The target is a VOC family protein from Actinomycetes.

Target sequence: MLRLGIPVIGVTDIPRAVAFWSAALNLVESQEAKSETWRTLNHADGSGRALGLQRSTSPSEPRPRLHLDLFTDTAEEQRAEVRRLTDLGAGVIDWELYPADPDFVVLADPDGNIFCVVDLSRASSGDN

Starting binder: SDEEEVTRRFVELLRSAAERNAGPAEFARANDELRQEYRARARAQGNPRLARRIFEIQRMIKFMLLLTSAPNFADGLRATARDLAQ

Folding the sequences together gives this model.
């Protein structure tokens, strides 16, 4: 039966990307099918593969249509996680198009891949 | 309904911005003003359906602003308006 596997992210430095994403999402590096240009990160609970990292030297797509939103459940958790991710090597993007009091923070991983950290409590509370 | 009204207002905003060839910063300011109007209404009413609709609309606009480059911005505005109008 066809099923969704994992997202694959292009990165320029595999060891750095493994260190970042495994710590960021509590994943563990798989020892299967690893190479100098490829890694799989698995869920720590043993439930399977979560993320693929592919060495890439090509430039970023000018108009990517795939994006990662990472969820937190409260504003306090969102602030704590953004700080933790910055300590791990993410950059906070001073995005000029933010609305006032946004429910999301735009970050870049160490390879410049953009993603967001979202406070999901804002969706149900009317504070969006 | 408030949900239909807020949808109509944002569709009109997106289409007007596309017709004027508004840039991303100009649109983002106008979007935030309209967003704040409806956030205030949803909060005052305790209206979770309106709040959820605002969230849905703003998620689509966020993706358009984050992922659409300047040369294609008017197309992004039009595409987002079409998606919201459905």
């Amino acid at each position: 039966m066809l099923r969704l596997g994992i997202p694959v992210i292009g990165v320029t430095d595999i060891p750095r990307a493994v260190a970042f994403w495994s710590a960021a999402l509590n994943l563990v590096e798989s020892q299967e099918a690893k190479s100098e240009t490829w890694r799989t990160l698995n869920h720590a609970d043993g439930s399977g593969r979560a993320l693929g990292l592919q060495r890439s030297t090509s430039p970023s797509e000018p108009r990517p249509r795939l994006h990662l939103d990472l969820f937190t459940d409260t504003a306090e958790e969102q602030r704590a996680e953004v700080r933790r991710l910055t300590d791990l090597g993410a950059g906070v993007i001073d995005w000029e198009l933010y609305p006032a009091d946004p429910d999301f923070v735009v970050l870049a991983d160490p390879d410049g891949n953009i993603f967001c950290v979202v406070d999901l409590s804002r969706a149900s509370s009317g504070d969006n | 309904s408030d949900e239909e009204e807020v949808t109509r207002r944002f569709v009109e905003l997106l289409r007007s911005a596309a017709e004027r060839n508004a840039g991303p910063a100009e649109f983002a300011r106008a979007n935030d003003e309209l967003r704040q109007e409806y956030r205030a209404r949803a909060r005052a009413q305790g209206n979770p359906r309106l709040a959820r609709r605002i969230f849905e609309i703003q998620r689509m606009i966020k993706f358009m602003l984050l992922l659409t480059s300047a040369p294609n911005f008017a197309d992004g505005l039009r595409a987002t308006a079409r998606d919201l109008a459905q």

All structures and outcomes here are model predictions, not experimental results.

## Round 1: positions 28 and 39

Scored A28->G/R39->E in the binder. Verdict: a large predicted loss. Both sit on helix 2, where A28 packs against target L97, and R39 forms a salt bridge with target D101 and hydrogen bonds to the backbone of target D127 and N128. The variant has no reliable pose. Glycine removes a packing methyl and glutamate may repel D101, so either could be responsible. The starting design remains the incumbent.

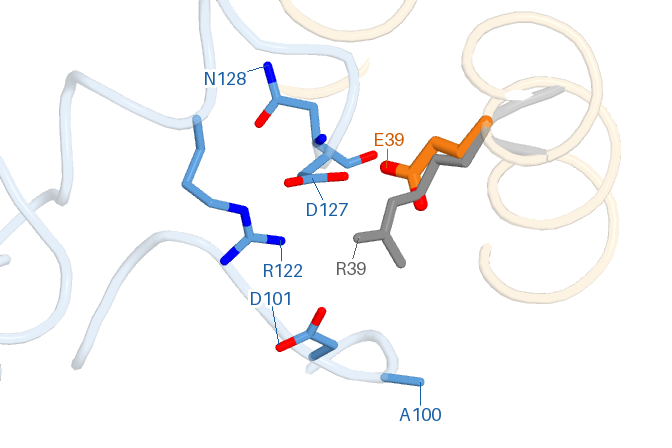
R39->E near target D101 and R122, overlaid on the earlier pose, with the old side chain gray, the new one orange and target residues blue. Each close-up shows one of several predicted models, with close polar atoms joined by dashes; the discussion ignores those that don't recur across predictions.

## Round 2: positions 36 and 67

Q36->R/L67->K in the binder is expected to lower affinity. Q36 on helix 2 only grazes target A100, while L67 on helix 3 rests on target P64. The model cannot place the variant confidently. A lysine near target R63 and R65 may meet repulsion. Neither mutation is kept.

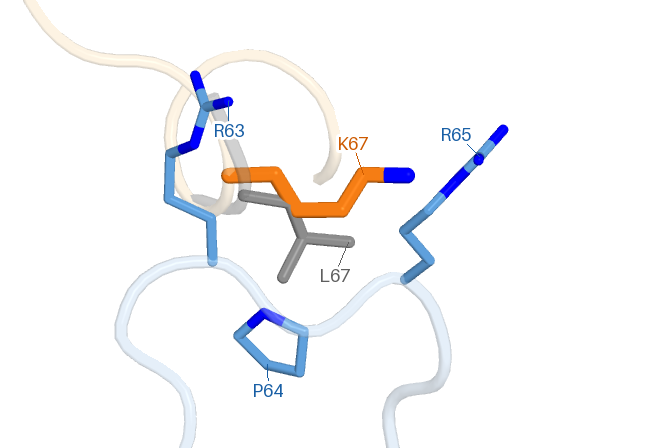
L67->K beside target R63, P64 and R65.

## Round 3: positions 32 and 66

The effect of D32->A/L66->F on predicted binding, judged against the incumbent, is a large reduction. Binder D32, on helix 2, lies against target P99 and A100 and hydrogen bonds to the A100 backbone. Binder L66, on helix 3, touches target H67 and W95. No dependable pose emerges. Alanine has no polar side chain, and phenylalanine may fit poorly where leucine sits.

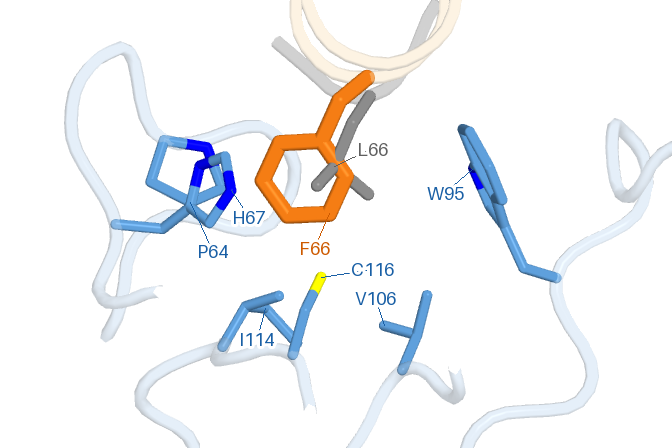
L66->F near target H67 and W95.

## Round 4: positions 25 and 67

Scored A25->K/L67->M. Verdict: a predicted gain. On binder helix 2, A25 hardly reaches target L97, whereas K25 packs against target E96 and forms a salt bridge with it. Binder M67 trades leucine's contact with target P64 for target R65, L66 and H67, perhaps helped by its flexible, uncharged chain. Nearby, binder F63 picks up target D69 and binder L66 loses target H67. Either mutation could supply the gain, and both enter the incumbent.

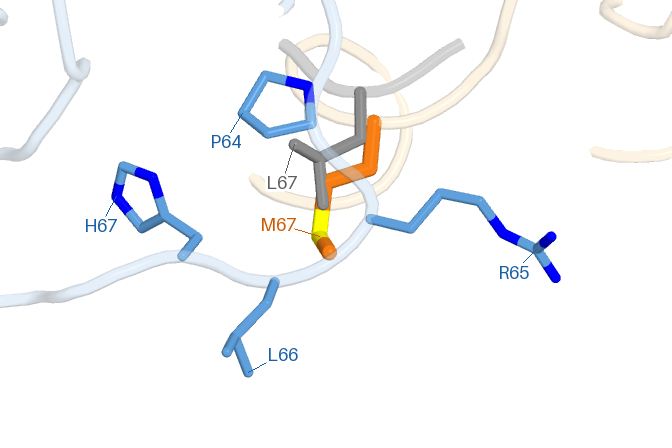
L67->M beside target P64, R65, L66 and H67.

## Round 5: positions 28 and 66

A28->E/L66->K in the binder is expected to lower affinity sharply. In the incumbent, A28 meets target L97 and L66 meets target W95. The variant's placement is uncertain. Both mutations put charge against a hydrophobic partner, which probably costs hydration without offering much in return.

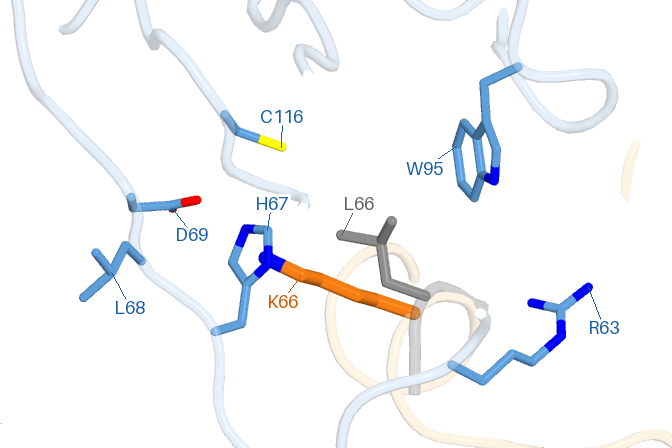
L66->K near target H67 and W95, overlaid on the earlier pose.

## Round 6: positions 65 and 66

The effect of L65->Q/L66->E on modelled binding is a large reduction. These neighbors on binder helix 3 both cover target W95. Binder L65 also touches target L97 and makes a backbone hydrogen bond to target R63. The variant finds no convincing pose, plausibly because polar side chains cover this nonpolar patch poorly.

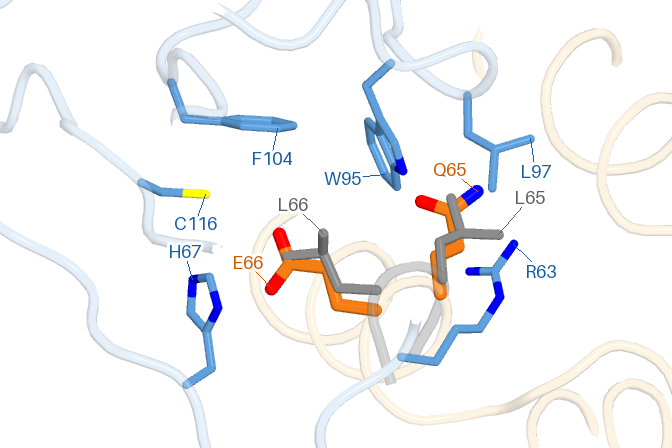
L65->Q/L66->E near target W95 and L97, overlaid on the earlier pose.

## Round 7: positions 62 and 73

Scored K62->R/F73->L. Verdict: a predicted gain. On binder helix 3, R62 retains lysine's salt bridge with target D69 and its packing on target F104, but loses target C116. Position 73, on helix 4, has no stable target contact before or after. Binder R52 gains a backbone hydrogen bond with target A123, and binder F55 reaches target V118. Arginine's broad charged group may seat the helix better, though an indirect effect of L73 is possible. Both mutations carry forward.

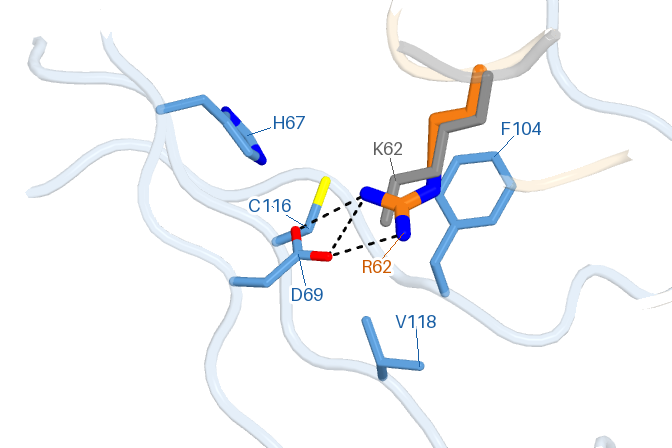
K62->R near target D69, F104 and C116.

## Round 8: positions 32 and 62

D32->E/R62->A in the binder is expected to lower affinity substantially. E32 preserves aspartate's contacts with target P99 and A100. A62 still touches target F104 but cannot pair with target D69. Binder R59 takes over that salt bridge and binder L66 gains target V106, without rescuing the design. The contacts suggest that the charge is best supplied from position 62, although E32 may also contribute to the loss.

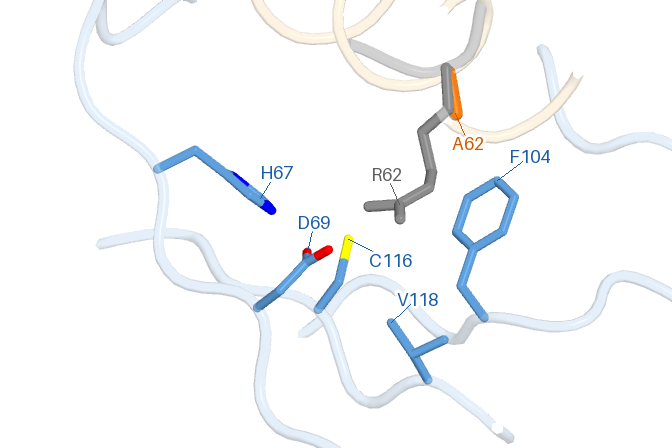
R62->A near target D69 and F104.

## Round 9: positions 35 and 63

The effect of R35->W/F63->S on predicted binding is a large reduction. On binder helix 2, W35 keeps arginine's packing against target P99 but loses its hydrogen bonds to the backbone of target A100 and D101. Binder R39 gains one to D101. On helix 3, little S63 gives up phenylalanine's contacts with target H67 and D69. Lost hydrogen bonds and lost packing are both plausible causes.

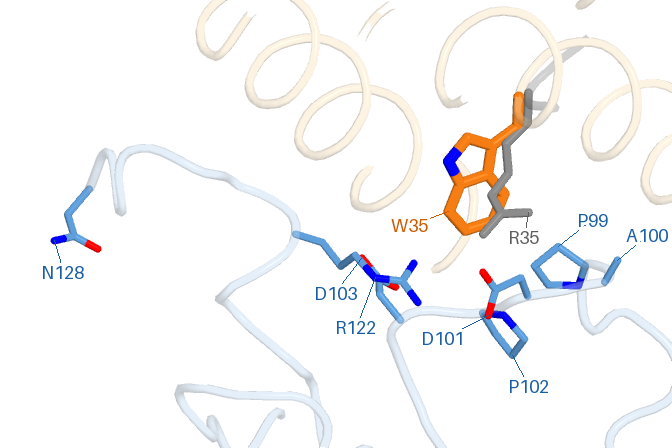
R35->W beside target P99, A100 and D101.

## Round 10: positions 35 and 51

Scored R35->E/A51->S. Verdict: a large predicted loss. Binder E35 barely reaches target P99 and drops arginine's backbone hydrogen bonds. Binder R39 also loses its salt bridge with target D101, and binder M67 loses target H67. On helix 3, S51 keeps alanine's contact with target S125 and adds a hydrogen bond to its backbone. Arginine's hydrogen bonds at position 35 seem to matter more than relieving its like-charge proximity to target R122.

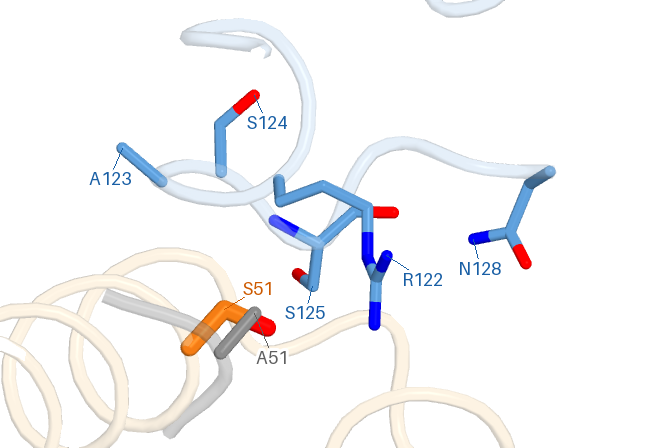
A51->S near target S124 and S125.

## Round 11: positions 62 and 67

R62->Y/M67->E in the binder is expected to lower affinity considerably. Y62 packs against target W95, P99 and F104 but surrenders target D69, which again pairs with binder R59. E67 exchanges packing on target H67 for a salt bridge with target R65. Binder R52, F55 and F63 lose contacts with target A123, V118 and D69, respectively. The new interactions apparently fail to repay those displaced.

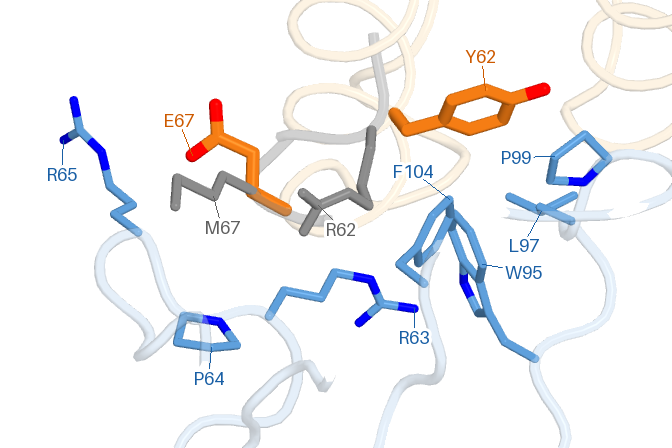
R62->Y/M67->E near target R65, W95, P99 and F104.

## Round 12: positions 3 and 63

The effect of E3->P/F63->L on predicted binding is an improvement. Position 3, on binder helix 1, makes no lasting target contact either way. Binder L63 keeps target H67 and releases target D69, while binder M67 regains target R65 and L66. Leucine may leave room for better packing nearby while still reaching H67, as serine does not. The contacts offer no explanation for any effect of proline. Both mutations join the incumbent.

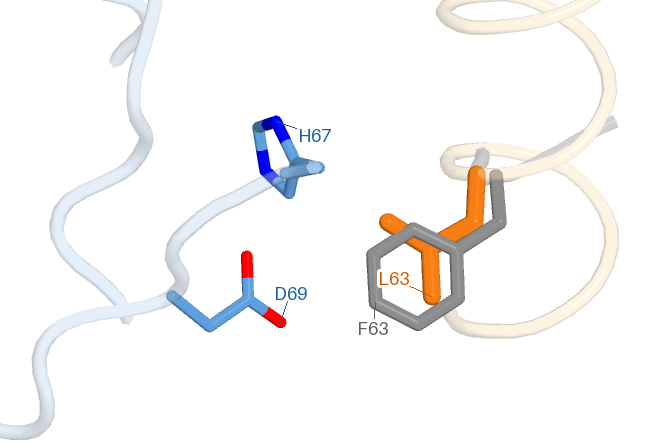
F63->L beside target H67 and D69.

## Round 13: positions 32 and 55

Scored D32->V/F55->L. Verdict: a large predicted loss. Binder F55, on helix 3, spans target D103, V118, L120, R122 and A123, and binder D32 hydrogen bonds to the target A100 backbone. No trustworthy pose results. Leucine may underfill the broad site, while valine lacks a polar group and is less suited to a helix.

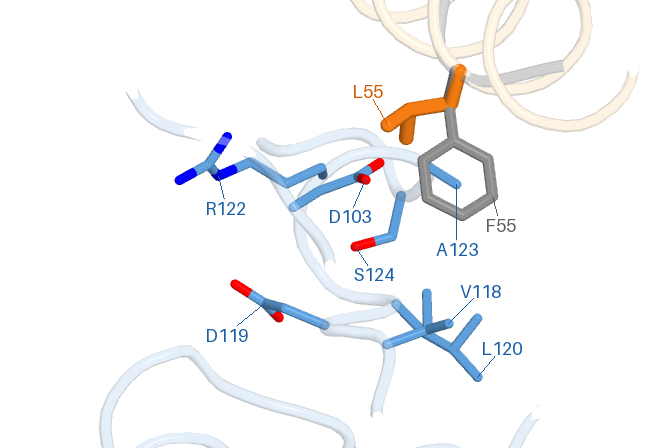
F55->L near target V118, L120 and A123, overlaid on the earlier pose.

## Round 14: positions 39 and 65

R39->Q/L65->N in the binder is expected to lower affinity markedly. The model leaves the pose unresolved. Glutamine cannot reproduce arginine's salt bridge with target D101, and asparagine is a polar substitute for the leucine covering target W95 and L97. Either change could account for the result.

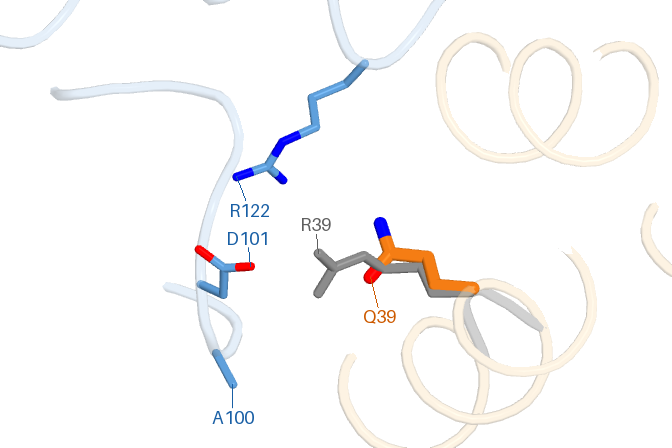
R39->Q near target D101 and R122, overlaid on the earlier pose.

## Round 15: positions 24 and 66

The effect of P24->E/L66->T on modelled binding is a large reduction. P24, on binder helix 2, rests on target L97, and binder L66 on target W95. The variant cannot be positioned reliably. A charged glutamate and a shorter, polar threonine probably make poorer partners for these hydrophobic residues.

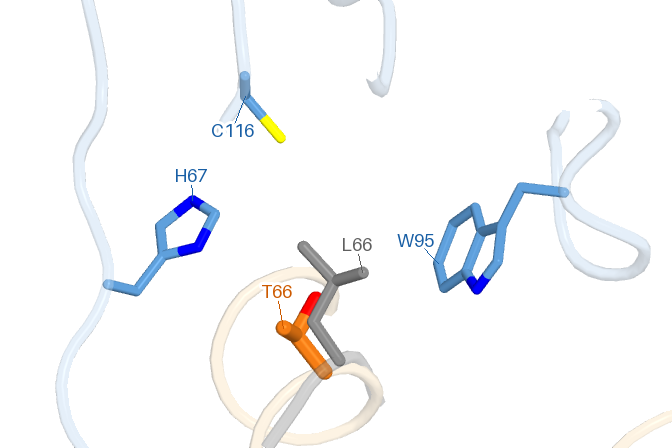
L66->T near target W95, overlaid on the earlier pose.

## Round 16: positions 39 and 62

Scored R39->I/R62->E. Verdict: a large predicted loss. These binder arginines pair with target D101 and D69, respectively, and without them no clear pose is found. Isoleucine offers D101 no charge partner, and glutamate would likely repel D69.

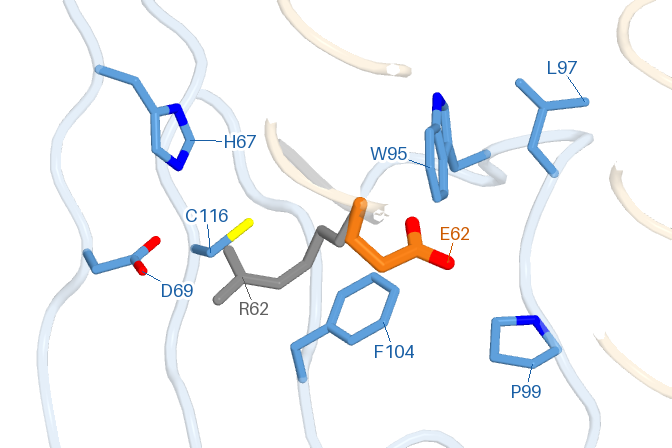
R62->E near target D69 and F104, overlaid on the earlier pose.

## The resulting design

The best design is the incumbent from round 12, carrying E3->P/A25->K/K62->R/F63->L/L67->M/F73->L. Its interface is modelled confidently, and it is predicted to bind far better than the start.

Final binder: SDPEEVTRRFVELLRSAAERNAGPKEFARANDELRQEYRARARAQGNPRLARRIFEIQRMIRLMLLMTSAPNLADGLRATARDLAQ

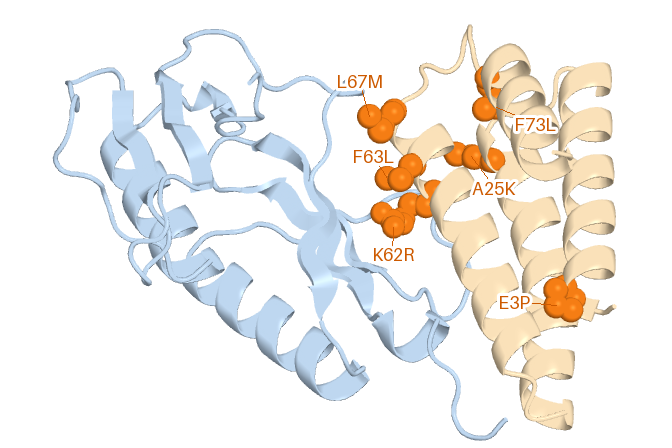
The whole final complex, with the target pale blue, the binder pale orange and side chains that differ from the start as orange spheres.

## What this target wants

Every mutation is tested with a partner, so individual preferences are inferences. On binder helix 2, the predictions favor compact nonpolar residues at 24 and 28 against target L97, and lysine at 25 beside target E96. They favor D32 and R35 for hydrogen bonding to the target backbone around A100, and R39 for pairing with target D101.

On binder helix 3, they favor phenylalanine at 55 over the patch around target V118, and arginine at 62 against target D69 and F104. Leucines at 65 and 66 cover target W95, while leucine at 63 and methionine at 67 meet target H67.

The predictions argue against removing the positive charges at binder 35, 39 or 62, putting polar or charged side chains against target W95 and L97, enlarging binder L66 to phenylalanine, or shrinking position 63 to serine. At binder position 67 they favor avoiding either charge, even one that makes a new salt bridge.